Interviewer: The target is the MEDS (methanogen/methylotroph, DcmR sensory) domain from Fictibacillus: MGQPIEELRSLKQGHILYKYENEVKYLSNLLSFIMLGLKRQHRVLVVESEKNLPKLKEQLESLIPVDKMSEILLINNFDFYLLNGDFHTHTIVNHFSNQTMVLDQVNKPAWTWAHVEWSSQEANCELVQKFEFKANEVIHKERRLSVCAYPLERLTPKLNSILSNNHDYLLSD

The starting minibinder is: MSILRRVLRRFLRKLRENGGRLSREQFRAVQREAWREYRYDPDFLAVMQFLTRLYRALQRLNQ

Co-folded model of the target and the binder:
Amino acid sequence: MGQPIEELRSLKQGHILYKYENEVKYLSNLLSFIMLGLKRQHRVLVVESEKNLPKLKEQLESLIPVDKMSEILLINNFDFYLLNGDFHTHTIVNHFSNQTMVLDQVNKPAWTWAHVEWSSQEANCELVQKFEFKANEVIHKERRLSVCAYPLERLTPKLNSILSNNHDYLLSD
Amino acid sequence: MSILRRVLRRFLRKLRENGGRLSREQFRAVQREAWREYRYDPDFLAVMQFLTRLYRALQRLNQ
């Protein structure tokens, strides 16, 4: 099955699939990813829900010196995925690259964590396939460590197959 | 009632409340409200595509 976040500590790059089912464990894993990235001198982009962003920000402020907070960029996932009002792969991937380039440092590409909330049904499988294929290409080209998080309860067998084919590693609760 | 009807009703209400026009920011607020309520609905992405095309068409008619 998937690996706990601790066992992914040796990874330097790759596209990680996280099929979450427990929101408390989800937030803990997200925090661990951020803290590991900062410890390794990687800046971190987090695309996250309106519900989780205040909780995450509060916990980060208690764990991280104020001057380190600028090394983490938090973006609302509605604003990120529906930037132009509808879902469009090219627009999203270009936005991803633009946001990460602001964070990149010499030999230290930004790490990313993205919470996907809209891919709940088989009707979206073609959109997910197109997006994940292109995102995977960009992540490998840019040599990033990147997590894409999907709610397990929303995944159909077809969607699971698409996601498995476009990720290198699996993270679990 | 399908989420298309619910989202469209809200959009039309906002148009009426604002004299038949919505600023880009006002439209974005309508989209965000729909996201909060319906992001996991199987029709959500199609509804957002439709709504966005409708808004763009209305903006062109008002030019």

Every structure and binding outcome here is computed, not measured.

Is the binder mutant R28M+D41V beneficial, detrimental or neutral?

Designer: Strongly detrimental, by prediction. R28 lies against target F78 and L83, pairs with D79 and hydrogen-bonds to the L82 backbone. Uncharged methionine only grazes F78. Binder position 41 hardly touches the target either way, so losing the arginine is the likelier cause, outweighing new contacts with target D86 and F87.

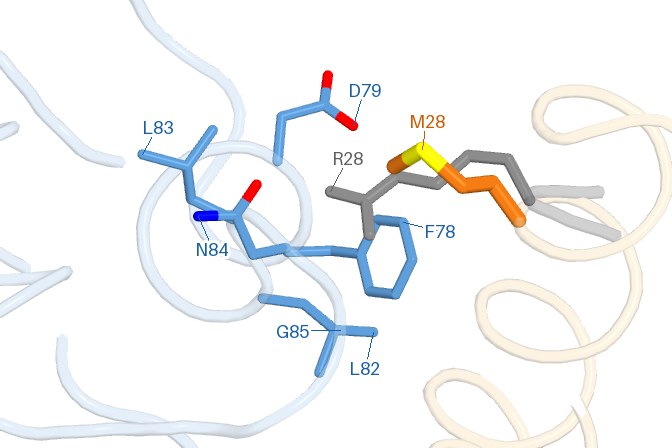
R28M near target F78, D79 and L82, with the old side chain gray, the new one orange and target residues blue. The close-ups each come from a single predicted structure, whose polar contacts are dashed; the text follows the consensus of the predictions, so the two can differ.

Interviewer: Would R39V+T52L bind more weakly than its parent, the starting design, or more strongly?

Designer: More strongly, the prediction says. In the binder's loop, V39 gives up a salt bridge to target E117 but nestles against E117 and W118. In helix 3, L52 trades a hydrogen bond to the target's G85 backbone for packing across G85 and D86. Binder W35 also gains a hydrogen bond to target E117. Nonpolar packing may repay the lost bonds, though neither mutation is isolated. This becomes the parent.

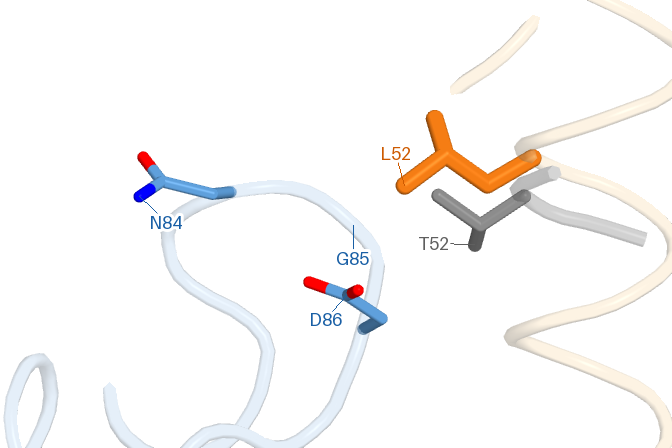
T52L beside target N84, G85 and D86.

Interviewer: Is Y40H+P42L an upgrade?

Designer: No, a large predicted downgrade, with no reliable binding position. The parent's Y40 rests against target E117 and R154 and hydrogen-bonds to E117, which the shorter histidine may not reach. P42 only brushes the target, but may stiffen the binder's loop.

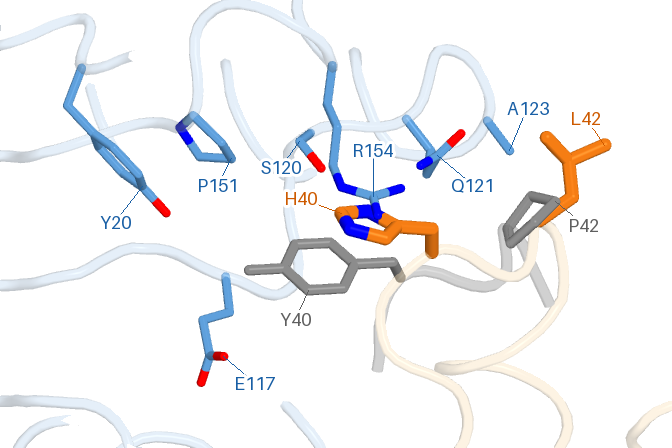
Y40H+P42L overlaid on the parent's pose, near target E117, Q121 and R154.

Interviewer: How would you label Q31H+L45S?

Designer: Highly detrimental in the model, which cannot place it confidently. Q31, in helix 2, touches target F78 and hydrogen-bonds to the G85 backbone. L45, in helix 3, meets target F87 and W118. Small, polar serine probably covers those rings poorly, and histidine may miss the hydrogen bond.

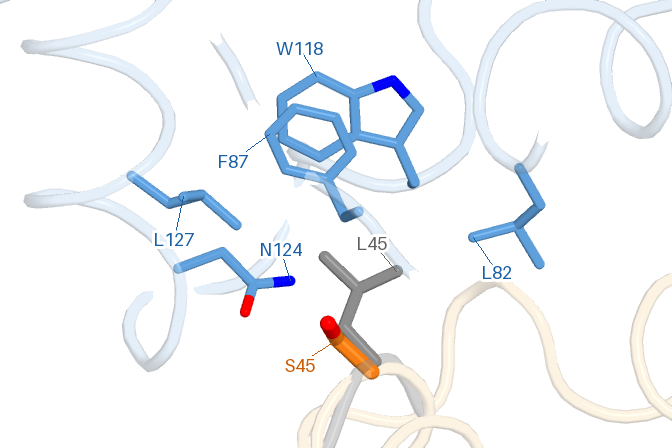
L45S overlaid on the parent's pose, near target F87 and W118.

Interviewer: Would R36K+M48L bind more weakly or more strongly?

Designer: Much more weakly, by prediction, and its placement is uncertain. R36 forms a salt bridge with target E50, while M48 leans on target L82. Both swaps are conservative, so reach and shape may matter beyond charge and hydrophobicity.

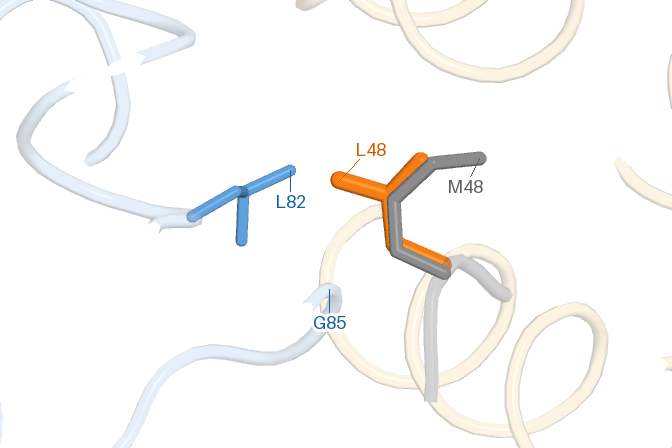
M48L overlaid on the parent's pose, near target L82 and G85.

Interviewer: Does R28M+Y40R improve on the parent?

Designer: No, it is a steep computed downgrade without a dependable pose. Methionine cannot reproduce R28's bonds to target D79 and the L82 and L83 backbone. Arginine at 40 could pair with target E117, but lacks the ring and might repel target R154.

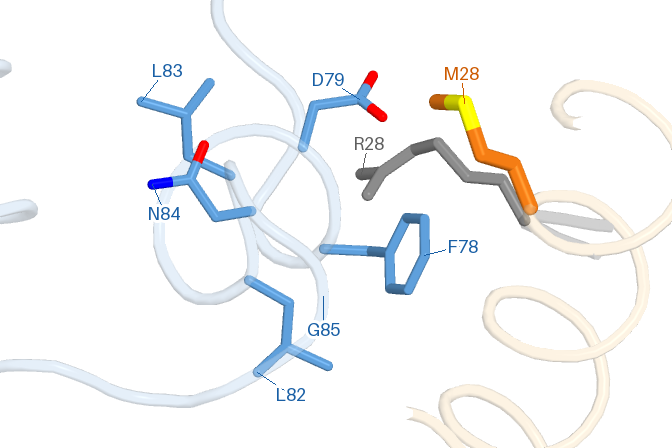
R28M overlaid on the parent's pose, near target D79, L82 and L83.

Interviewer: Which label fits Q31M+R36V?

Designer: Severely detrimental, as modelled. Hydrophobic side chains can supply neither Q31's hydrogen bond to target G85 nor R36's salt bridge to target E50. That may be why no convincing complex emerges.

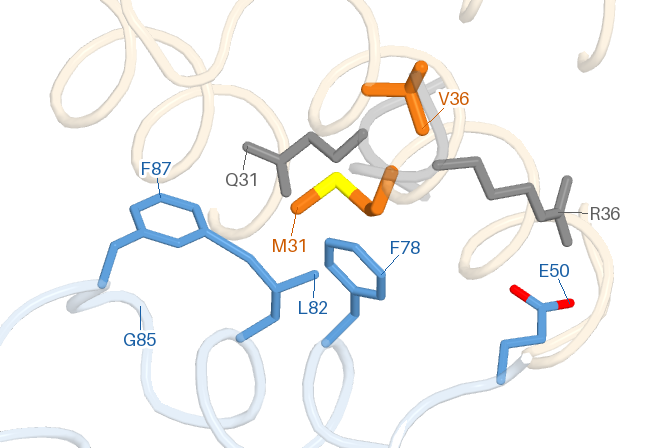
Q31M+R36V with target E50, F78 and G85.

Interviewer: Weaker or stronger for R28V+R32S+L52I?

Designer: Far weaker is the expectation, with no settled pose. Both arginines lie against target F78 and pair with D79, which short, neutral replacements are unlikely to match. Isoleucine's earlier branching might also disturb packing on target G85 and D86.

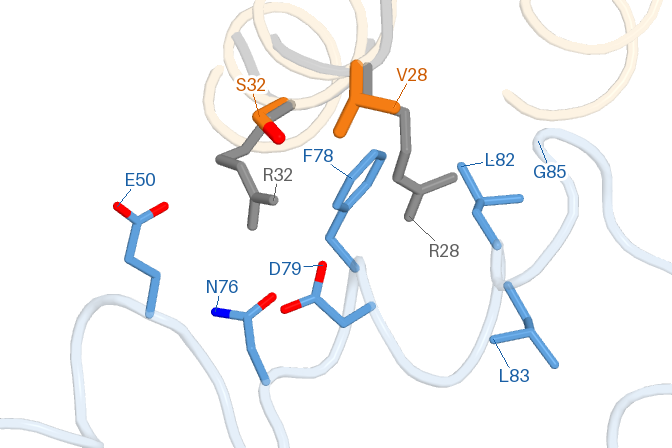
R28V+R32S overlaid on the parent's pose, near target F78 and D79.

Interviewer: Is R36F+Y40L an upgrade?

Designer: No, a major predicted downgrade, and the new contacts are uncertain. Target E50 and E117 would each lose a polar partner, and greasy side chains are probably poor company for those carboxylates.

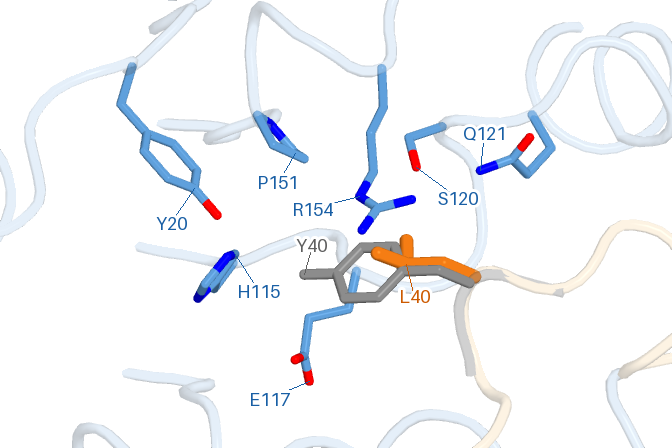
Y40L overlaid on the parent's pose, near target E117 and R154.

Interviewer: Is R36S+Y40T+L52S beneficial, detrimental or neutral?

Designer: Very detrimental in the prediction, and the binder sits differently. S36 has no stable partner, T40 grazes target K39, and S52 hydrogen-bonds to target S62. These small side chains seem unable to preserve the parent's contacts with target E50, E117 and G85.

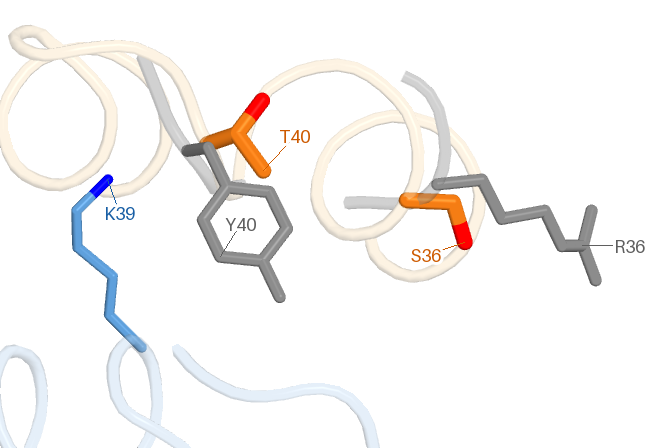
Y40T+R36S with target K39, the parent overlaid on the mutant's pose.

Interviewer: Would D41K+M48P weaken or strengthen binding?

Designer: Weaken it greatly, according to the model. Position 41 stays peripheral and P48 still touches target L82, but binder W35 loses its hydrogen bond to target E117, and binder F44 leaves L82. Proline lacks the backbone hydrogen a helix needs, so it may distort helix 3.

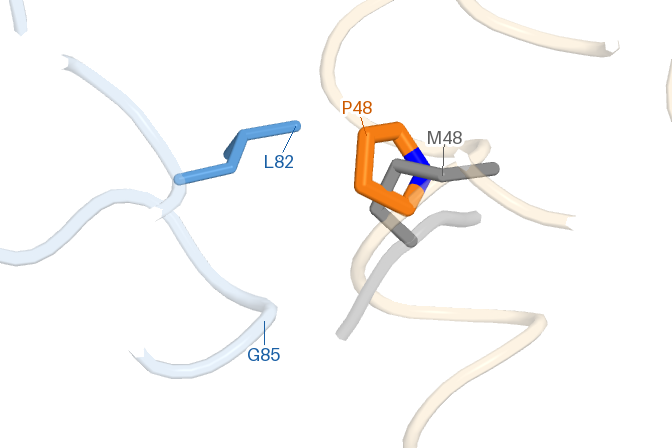
M48P beside target L82 and G85.

Interviewer: Is R28L+Q31L+R32A a step up?

Designer: No, a long step down in the prediction, with no trustworthy pose. All three parent residues contact target F78. Leucines could suit that ring, but no replacement can pair with target D79 or make side-chain hydrogen bonds to the nearby backbone. Hydrophobicity alone seems insufficient here.

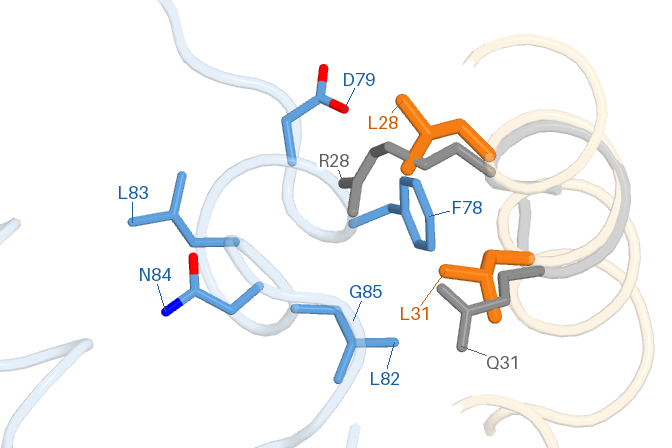
R28L+Q31L overlaid on the parent's pose, near target F78, D79 and G85.

Interviewer: What label does R36Y+L45R get?

Designer: Detrimental, by a wide computed margin. Its placement is unresolved, but tyrosine lacks the charge that complements target E50, while R45 would push a charge toward target F87 and W118, where burying it is probably costly.

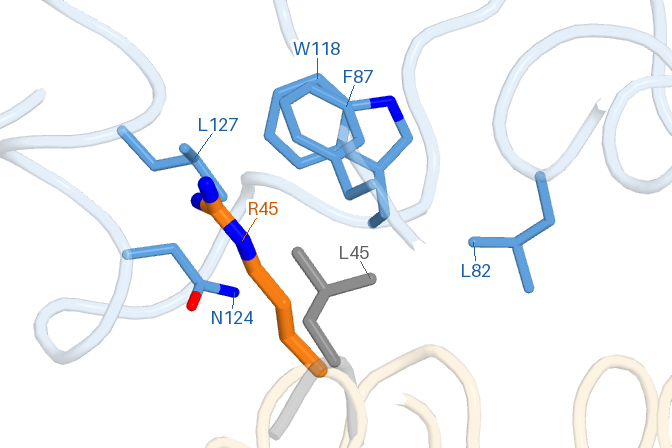
L45R overlaid on the parent's pose, near target F87, W118 and L127.

Interviewer: Would V39M+Y40Q bind less tightly or more?

Designer: Far less tightly, as predicted, with no clear binding position. Methionine may be too long for valine's spot against target E117 and W118. Glutamine can hydrogen-bond, but lacks the flat ring that Y40 lays against target E117 and R154.

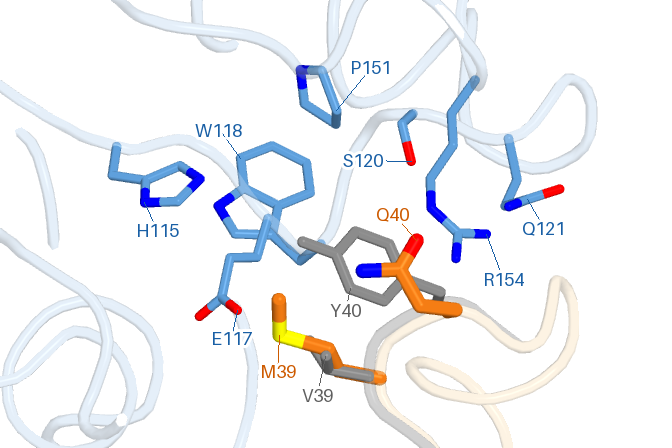
V39M+Y40Q overlaid on the parent's pose, near target E117, W118 and R154.

Interviewer: Is L4R+L45P+V47T an upgrade?

Designer: No, a sharp modelled downgrade that leaves the pose in doubt. Proline could both bend helix 3 and forfeit L45's packing on target F87 and W118. Binder L4 and V47 have no lasting target contacts, so any effect there may come through folding.

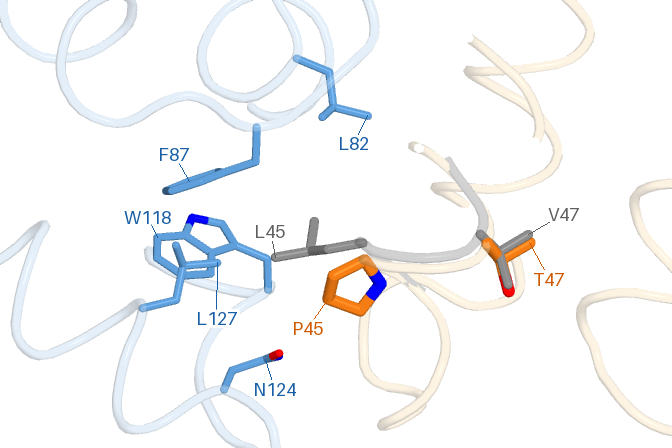
L45P+V47T overlaid on the parent's pose, near target F87 and W118.

Interviewer: And R6I+R24W+L45I: beneficial, detrimental or neutral?

Designer: Beneficial, by prediction, so it is kept. R24 only skims target L83, whereas W24 lays its broad ring on target N84 and G85. I45 stays hydrophobic, keeping target F87 and exchanging W118 for L127. Position 6 remains off the interface. Binder Q49 gains hydrogen bonds to target D86 and the F87 backbone, although binder R28 loses its salt bridge to D79. Fuller coverage of this target loop may explain the gain, but no single mutation can be credited.

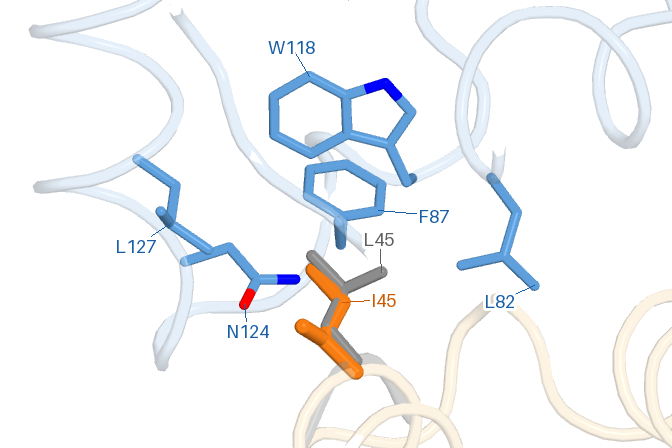
L45I among target F87, W118 and L127.

Interviewer: Which design is best overall?

Designer: The one carrying R6I+R24W+R39V+L45I+T52L, predicted to be far better than the start, with a confidently modelled interface: MSILRIVLRRFLRKLRENGGRLSWEQFRAVQREAWREYVYDPDFIAVMQFLLRLYRALQRLNQ

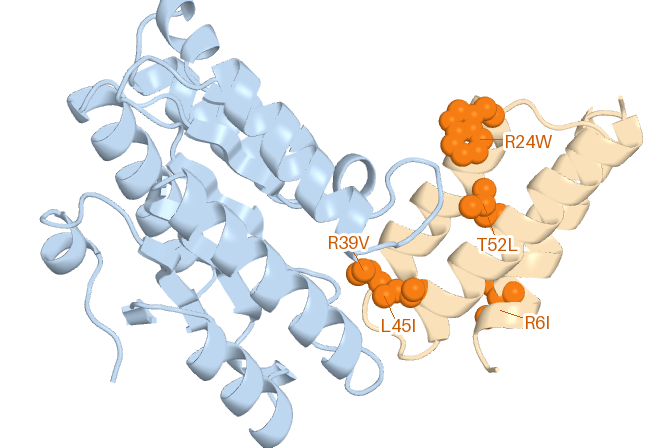
The final complex, with the target pale blue, the binder pale orange and side chains changed from the start as orange spheres.

Interviewer: What does this target want from a binder?

Designer: The predictions favor a helix 2 that surrounds target F78 with R28, Q31, R32 and W35, while R32 and R36 pair with target D79 and E50. In the binder's loop, they favor compact V39 and aromatic Y40 beside target E117. The target loop from L82 to F87 suits aromatic W24 and aliphatic I45, M48 and L52, with Q31 and Q49 supplying hydrogen bonds.

They disfavor mutants that replace the arginines at 28, 32 or 36, change Q31 or Y40, make position 45 polar, or put proline in helix 3. Since the mutations all come in combinations, each preference remains an inference.